# A nanobody against a Pasteurellaceae HTH domain

The starting nanobody covered a largely helical patch of an HTH domain-containing protein from Pasteurellaceae, where leucines and a tyrosine lay among polar and charged side chains. Every structure and every effect on binding here was a computational judgement, with nothing measured.

Target sequence: MDNLKPNAEIYHNPSREYISRLLTELQQHMSTSQIAKRLGVNRSTIYNYLREETDQRFTPCPYAVQFTLEVLLKSLKD

Starting nanobody: QVQLVESGGGSVQAGGSLRLSCAASGTTSSINRVGWFRQAPGKEREGVAALSTSGGRTYYADSVKGRFTVSLDNAKNTVYLQMNSLKPEDTALYYCAADYIPLFTGDDPEAYKYWGQGTQVTVSA

Predicted starting complex, target first:
């Protein structure tokens, strides 16, 4: 699928299930540290997207980050 | 809630072996990853070994590769650390840690929510 037309209103899905699926697929090709570097964030930021919502460190994954993960995955399949 | 209890620590001479156990109780079906960390006096806690409970992934620190083996017994909700060819530099307080986040990492304490109280391993020259 082509991610060239980003639209948060339509495509934003910060669910832990979806974001974890993107991350675990990326992890077939790169470490968590490498993913963090490509996103420009600390590893702890990535963990925070996947914590339970009752954890005070939980942060829903922003669409900009989701989009970057989707682009990274597509670039690896090319 | 998950509670972790380590056992199996003790004193051995260099070259010896010990097997650590980490018994888990509570809502253990949510746990995706279990790891072993250690902390020597005056040093920072470091990752030693870890496994994913569903994915077959393992992690070993370079300093323990070939000597330590992590394994899981699902029937007992217990993770083991078999430590062979022990050296004085392996002396530390060993912690079991677990987490539900499905992203695998073995070396980062911040990725682990649940921690045991630790079991002491002392290796004399």
């Amino acid at each position: 699928m082509d991610n060239l037309k980003p639209n948060a209103e339509i495509y934003h899905n910060p669910s832990r299930e979806y974001i974890s699926r993107l991350l675990t697929e990326l992890q077939q090709h790169m470490s968590t540290s490498q993913i963090a570097k490509r996103l420009g964030v600390n590893r702890s930021t990535i963990y925070n997207y996947l914590r339970e919502e009752t954890d005070q460190r939980f942060t829903p994954c922003p669409y900009a980050v989701q989009f970057t993960l989707e682009v990274l995955l597509k670039s690896l399949k090319d | 809630q998950v509670q972790l209890v380590e056992s199996g620590g003790g004193s051995v001479q260099a070259g010896g072996s010990l097997r650590l156990s980490c018994a888990a109780s509570g809502t253990t079906s949510s746990i995706n990853r279990v790891g072993w960390f250690r902390q020597a006096p005056g040093k920072e806690r470091e990752g030693v070994a870890a496994l994913s409970t569903s994915g077959g992934r393992t992690y070993y620190a370079d300093s323990v590769k070939g000597r330590f083996t992590v394994s899981l017994d699902n029937a007992k909700n217990t993770v083991y650390l078999q430590m062979n060819s022990l050296k004085p530099e392996d002396t530390a307080l060993y912690y079991c840690a677990a987490d539900y986040i499905p992203l695998f990492t073995g070396d980062d304490p911040e990725a682990y929510k649940y921690w045991g109280q630790g079991t002491q391993v002392t290796v004399s020259a």

Numbering is sequential along each chain and follows no antibody scheme. The binder made most of its contacts through CDR3, with I101 and L103 against target Y47 and L50, and D107 and D108 paired with target R43.

Mutant 1. The binder received T to E at position 105, where the CDR3 threonine had rested on target Y47. The predicted outcome was an improvement, and this became the current lead. The glutamate kept that contact, formed a salt bridge with target R43 and hydrogen-bonded to target T32, which lost its bond to the binder's F104 backbone. Another acid beside the arginine probably outweighed that loss.

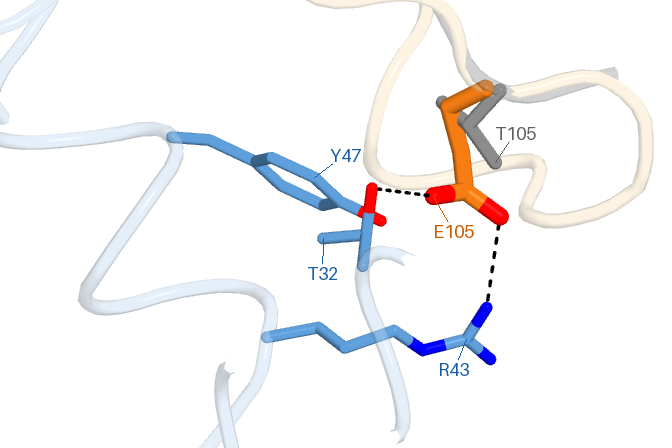
T to E at position 105, with the old side chain gray, the new one orange and target T32, R43 and Y47 blue. These views use one predicted model apiece and draw its polar contacts as dashes; the text goes by what most predictions agree on, which may be fewer bonds.

Mutant 2. The swaps were L to R at position 103, F to K at 104 and E to D at 110. L103 had touched target L23, Q27, Y47 and L50, the F104 backbone had bonded to Q27, and E110 had leaned on Y47. This binder was predicted to engage far less tightly than the current lead. It found no reliable placement, plausibly because a charge had entered a largely hydrophobic site, though no swap was tested alone.

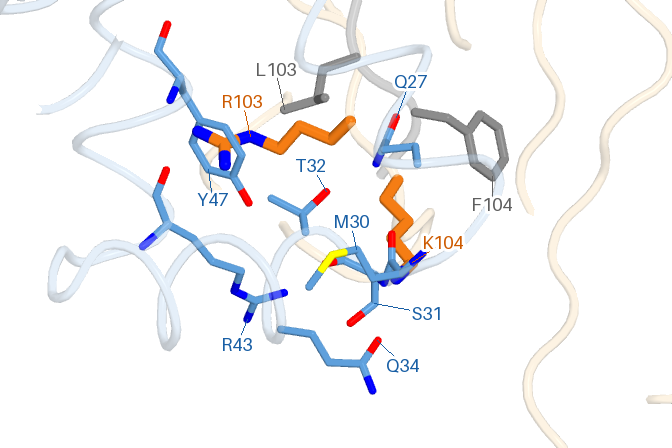
L to R at position 103 and F to K at 104, laid onto the earlier pose near target Q27, T32 and Y47.

Mutant 3. This combined Y to N at position 100, P to G at 102 and A to G at 111. Y100 had lain against target R51 and E52, P102 against S20, and A111 against Y47. The modelled interface bound far worse, and its geometry was uncertain. Smaller side chains and a floppier CDR3 could both have contributed.

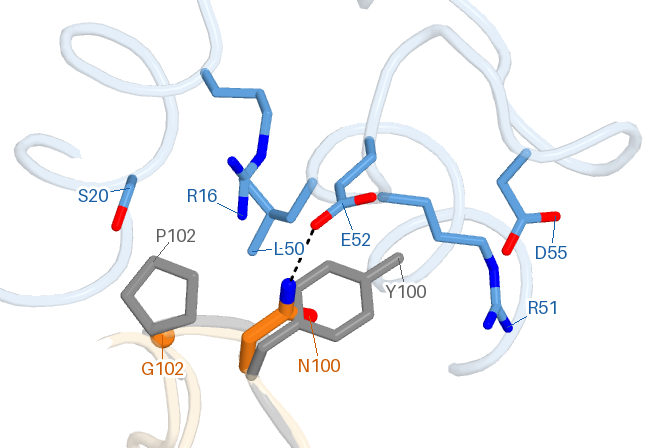
Y to N at position 100 and P to G at 102, with target S20, R51 and E52.

Mutant 4. Next came I to W at position 101, P to F at 102 and E to S at 110. I101 had nestled among target Y47, L50 and R51, while P102 met S20 and E110 met Y47. The swaps sharply lowered predicted affinity. No dependable complex emerged, so crowding by the neighbouring aromatics remained only a guess.

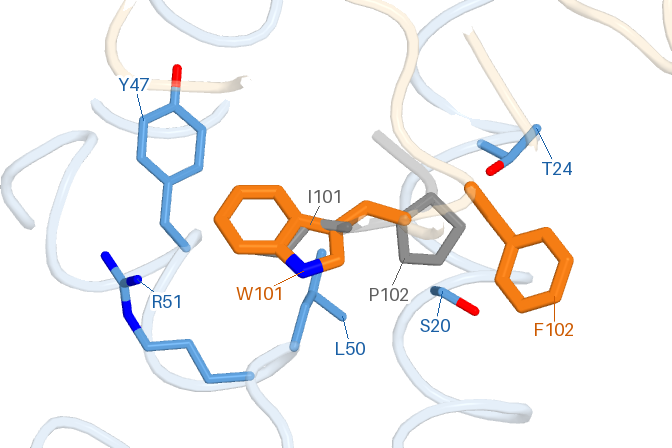
I to W at position 101 and P to F at 102, with target S20, Y47, L50 and R51.

Mutant 5. Here R to Q at position 57, in CDR2, joined F to Y at 104 and K to H at 113. Binder R57 had grazed target Q27 and Q28, F104 had bonded to Q27 through its backbone, and K113 had brushed D55. The swaps made computed binding much weaker and left the docking unresolved. Those modest side-chain contacts did not explain so large a loss.

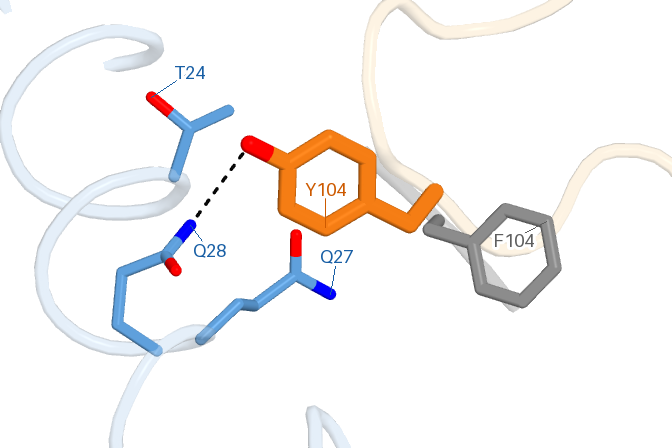
F to Y at position 104, with target T24, Q27 and Q28.

Mutant 6. The binder took Y to W at position 100, D to W at 107 and K to S at 113. Y100 had contacted target R51 and E52, D107 had paired with R43, and K113 had skimmed D55. The predicted outcome was a steep decline, with no settled pose. Removing a salt bridge while adding two bulky rings may have been responsible.

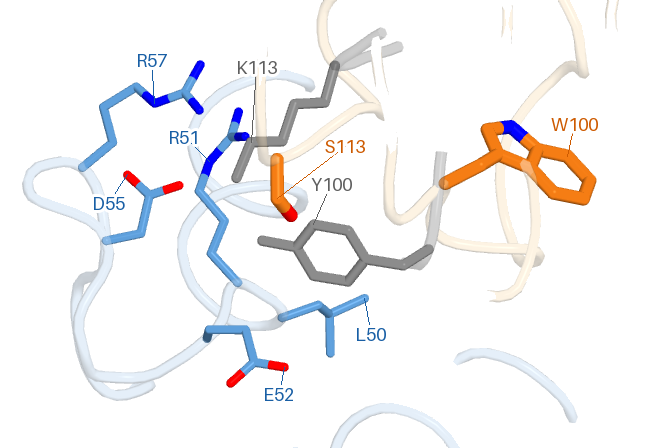
Y to W at position 100 and K to S at 113, with target R51, E52 and D55.

Mutant 7. A single swap, P to L at position 102, replaced the proline resting on target S20. This binder was expected to engage about as tightly as the current lead, which stayed in place. The leucine only grazed target S20 and T24, suggesting that the proline was dispensable but the longer side chain gained little here.

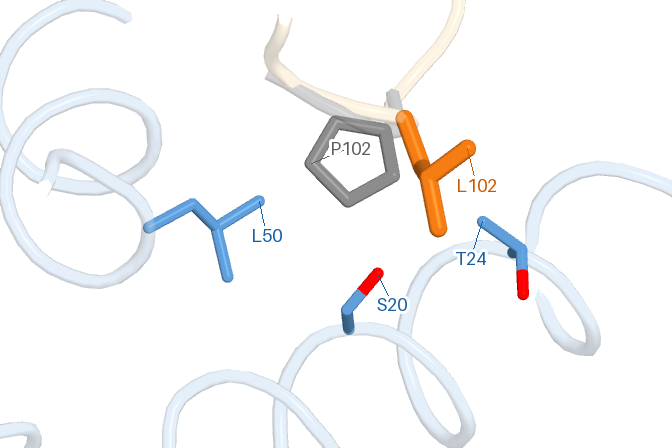
P to L at position 102, with target S20, T24 and L50.

Mutant 8. The swaps were L to Y at position 103, F to L at 104 and D to N at 108. L103 had occupied the patch around target L23 and L50, the F104 backbone had held Q27, and D108 had bonded to both R43 and Y47. The modelled interface bound far worse and could not be placed reliably. Tyrosine may have been too large, and asparagine lacked the charge for a salt bridge.

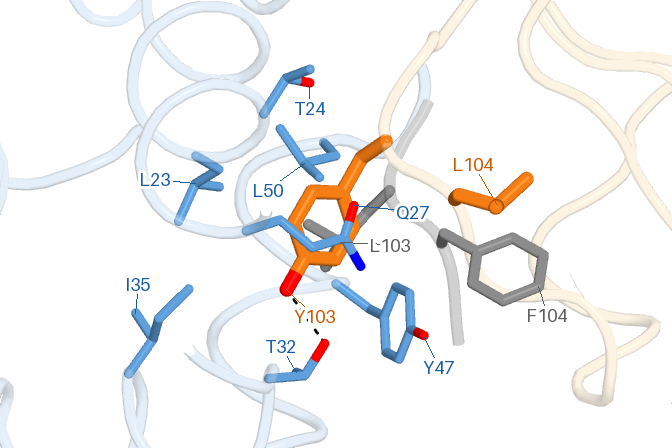
L to Y at position 103 and F to L at 104, with target L23, Q27, Y47 and L50.

Mutant 9. This carried R to N at position 57, F to N at 104 and E to W at 105. Binder R57 had lightly touched target Q27 and Q28, the F104 backbone had bonded to Q27, and E105 had engaged T32, R43 and Y47. The swaps greatly lowered predicted affinity. No clear binding mode emerged, but losing the acid beside target R43 was a plausible contributor.

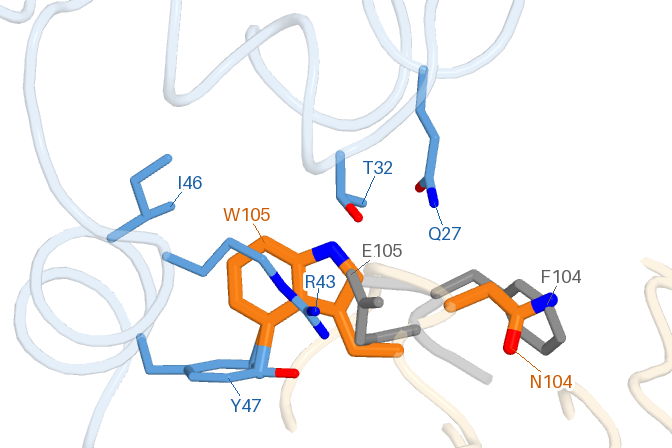
E to W at position 105 and F to N at 104, with target Q27, T32, R43 and Y47.

Mutant 10. A to K at position 111 came with K to D at 113. The alanine had sat against target Y47, and the lysine had just reached target D55. Together they made computed binding much weaker. The pose was uncertain, and this mutant alone could not separate their effects.

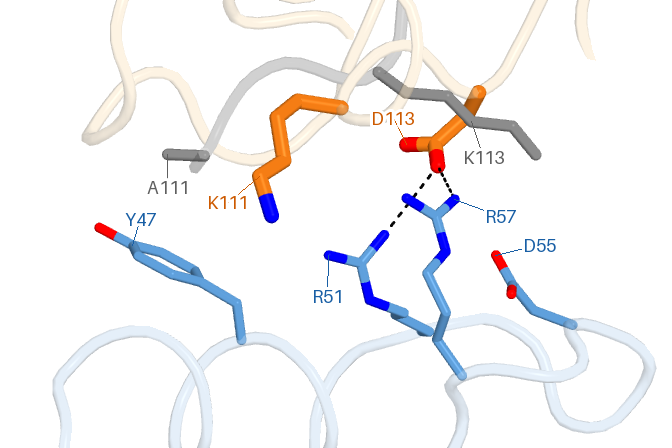
A to K at position 111 and K to D at 113, with target Y47, R51, D55 and R57.

Mutant 11. The binder received only A to K at position 111, replacing the methyl group against target Y47. The predicted outcome was a large decline, without a trustworthy pose. In this version of the loop, a long charged side chain apparently fitted poorly there.

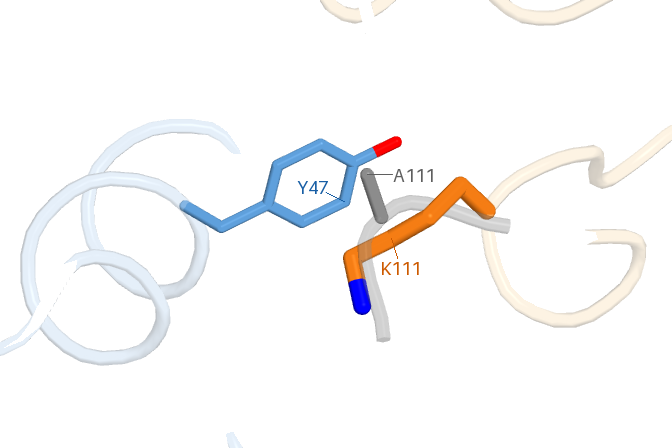
A to K at position 111, with target Y47.

Mutant 12. The other swap, K to D at position 113, replaced the lysine that had brushed target D55. This binder was predicted to engage less tightly than the current lead, a milder loss than the previous one. Its placement was unclear, and the faint original contact offered little explanation.

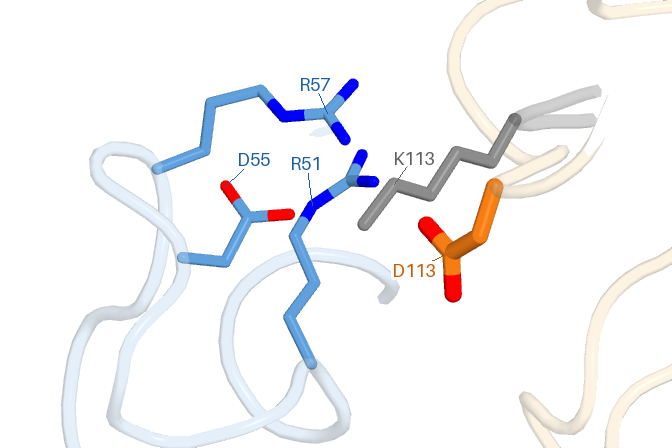
K to D at position 113, with target R51, D55 and R57.

Mutant 13. This combined R to V at position 33, E to D at 105 and A to K at 111. R33, in CDR1, had made no lasting contact, E105 had engaged target T32, R43 and Y47, and A111 had touched Y47. The modelled interface bound better, and all three swaps entered the current lead. D105 kept the salt bridge to target R43 and hydrogen-bonded to Y47, K111 lay against that ring, and V33 stayed off the interface. Binder K113 also gained a salt bridge to target E52. Since K111 alone had been damaging, one or both companion swaps probably helped the loop accommodate it.

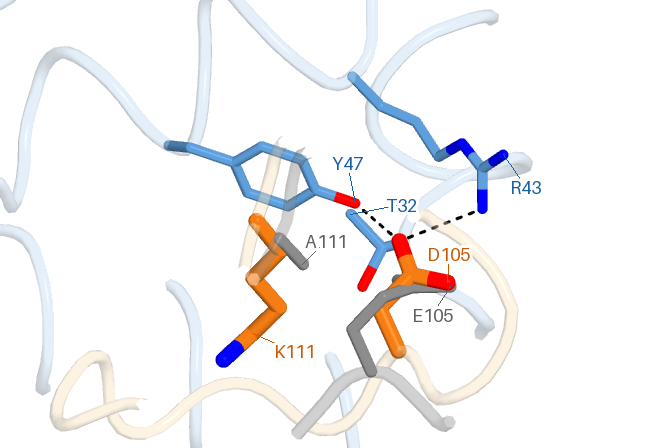
E to D at position 105 and A to K at 111, with target T32, R43 and Y47.

Mutant 14. Next came Y to E at position 100, P to L at 102 and K to D at 113. Y100 had contacted target R51 and E52, P102 had rested on T24, and K113 had paired with E52. The swaps raised predicted affinity and were carried forward. The E100 backbone bonded to target R16, while L102 lay against target R16, E17 and S20 and made backbone hydrogen bonds to S20 and L50. D113 bridged to target R51 and R57, despite the like charge of D55 nearby. Alone in the earlier lead, L102 had been neutral and D113 harmful, so the gain probably depended on the loop seating differently.

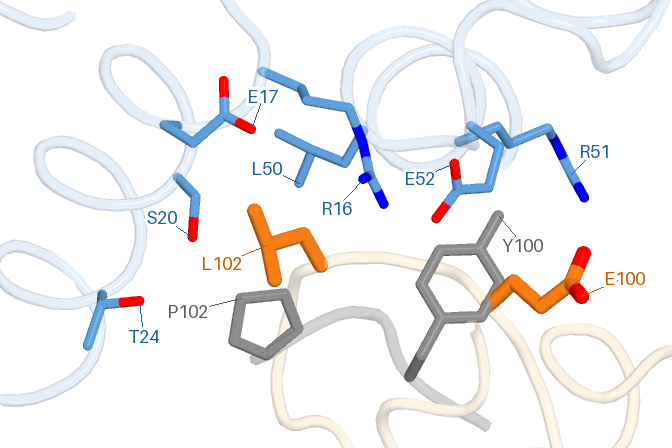
Y to E at position 100 and P to L at 102, with target R16, E17, S20, L50 and E52.

Mutant 15. The swaps were D to T at position 105, K to A at 111 and D to K at 113. D105 had bonded to target T32, R43 and Y47, K111 had touched Y47, and D113 had paired with target R51 and R57. These reversions made computed binding much weaker. T105 and A111 merely rested on target Y47, K113 paired with target D55, and binder E100 sat near the like-charged target E52. The new salt bridge apparently could not replace those lost to the arginines.

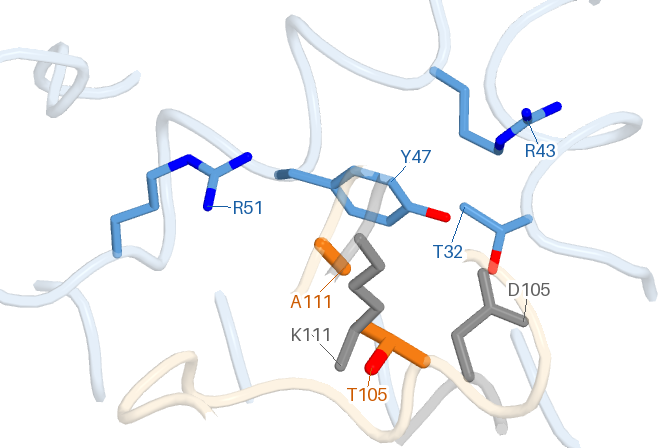
D to T at position 105 and K to A at 111, with target T32, R43, Y47 and R51.

Mutant 16. The binder took L to P at position 102, D to S at 105 and K to A at 111. The L102 backbone had bonded to target S20 and L50, D105 had held T32, R43 and Y47, and K111 had met Y47. The predicted outcome was a steep decline. P102 and A111 still touched the target, but the backbone bonds at 102 vanished and S105 made no stable contact. Proline's lack of an amide hydrogen and the missing acid probably both mattered.

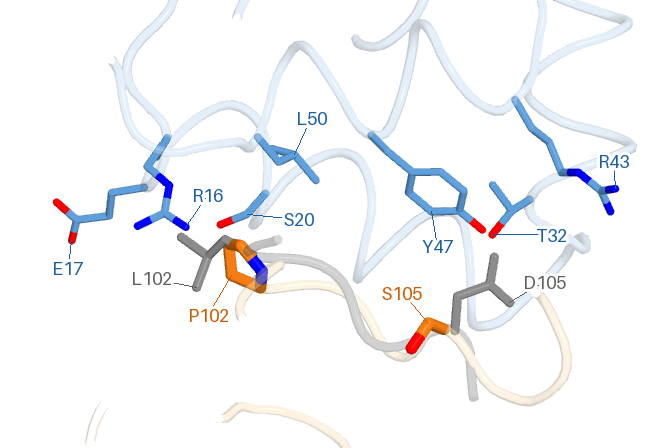
L to P at position 102 and D to S at 105, with target S20, T32, R43 and L50.

Mutant 17. This carried E to Y at position 100, L to N at 102 and D to I at 108. E100 had contacted target R16 and E52, L102 had engaged R16, E17, S20 and L50, and D108 had bonded to R43 and Y47. This binder was predicted to engage far less tightly than the current lead. Y100 returned to target R51 and E52, N102 touched only T24, and I108 met R43 and Y47 without polar bonds. The loop seemed to slip toward its earlier seating while also losing a charged anchor.

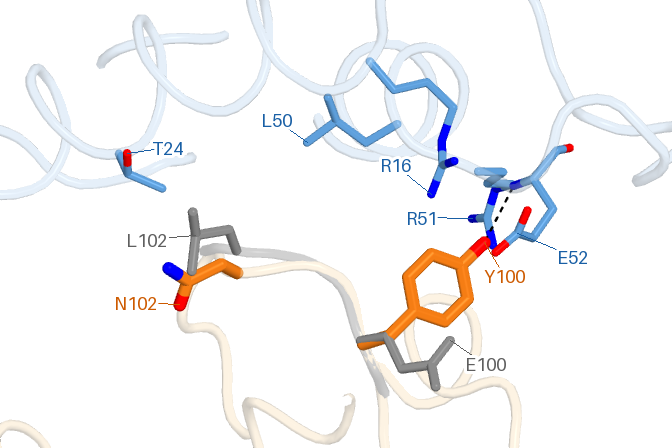
E to Y at position 100 and L to N at 102, with the old binder laid onto the new pose near target R16, T24, R51 and E52.

Mutant 18. S to K at position 30, in CDR1, came with S to E at 52, in CDR2. S30 had touched target E52, while binder S52 had no regular partner. The modelled interface bound better, and this became the current lead. K30 formed a salt bridge with target E52, whereas the binder's own E52 made no consistent contact. Binder D107 paired with target R43, though binder R57 and D105 lost hydrogen bonds to target Q27 and Y47 respectively. The lysine was the likelier contributor, but it was never tested alone.

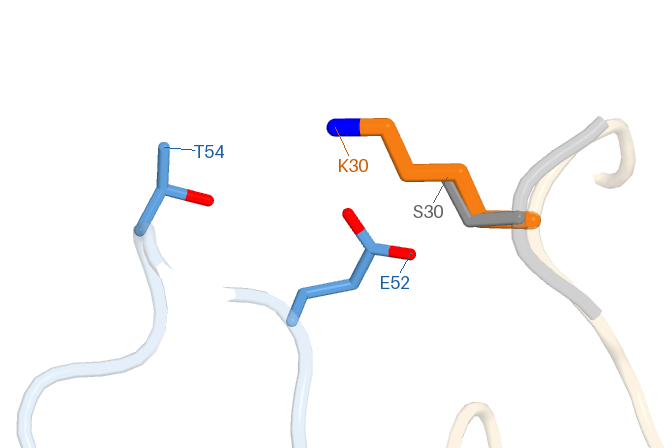
S to K at position 30, with target E52 and T54.

Mutant 18 was the best design overall and was predicted to bind far better than the start, with a confidently modelled interface. It differed from the starting nanobody in carrying K30, V33, E52, E100, L102, D105, K111 and D113.

Final nanobody: QVQLVESGGGSVQAGGSLRLSCAASGTTSKINVVGWFRQAPGKEREGVAALETSGGRTYYADSVKGRFTVSLDNAKNTVYLQMNSLKPEDTALYYCAADEILLFDGDDPEKYDYWGQGTQVTVSA

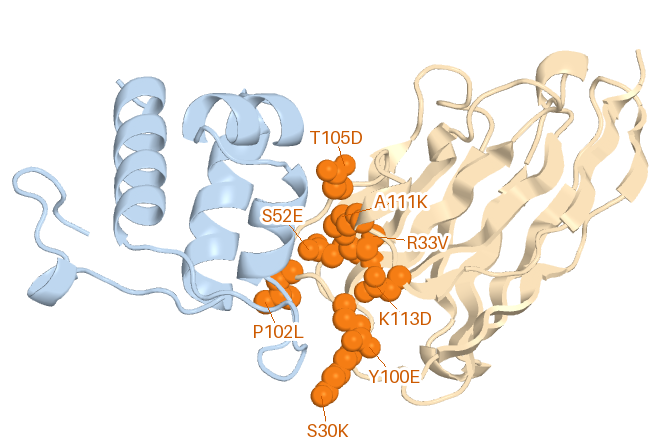
The final complex, with the target pale blue, the binder pale orange and the side chains that differ from the start as orange spheres.

The predictions favored a CDR3 with an aliphatic centre and charged edges. Binder I101 and L103 covered the patch formed by target L23, Y47 and L50, while L102 reached target R16 and E17. Backbone hydrogen bonds from binder positions 100, 102 and 104 also secured the loop, suggesting that its shape mattered alongside its side chains. Around that centre, the favored pattern placed acids at binder 105, 107 and 108 for target R43, an aspartate at 113 for target R51 and R57, and a lysine at 30 for target E52.

The predictions disfavored combinations that put large aromatics at binder 101 to 103, a charge at 103 or glycines in the loop, and those that removed the acids facing target R43. Every mutant replacing binder F104 also fared poorly, although that swap was never isolated. Binder L102, K111 and D113 appeared in improved designs only alongside other swaps, so the predictions favored them as parts of this particular loop and gave no support for adding them singly.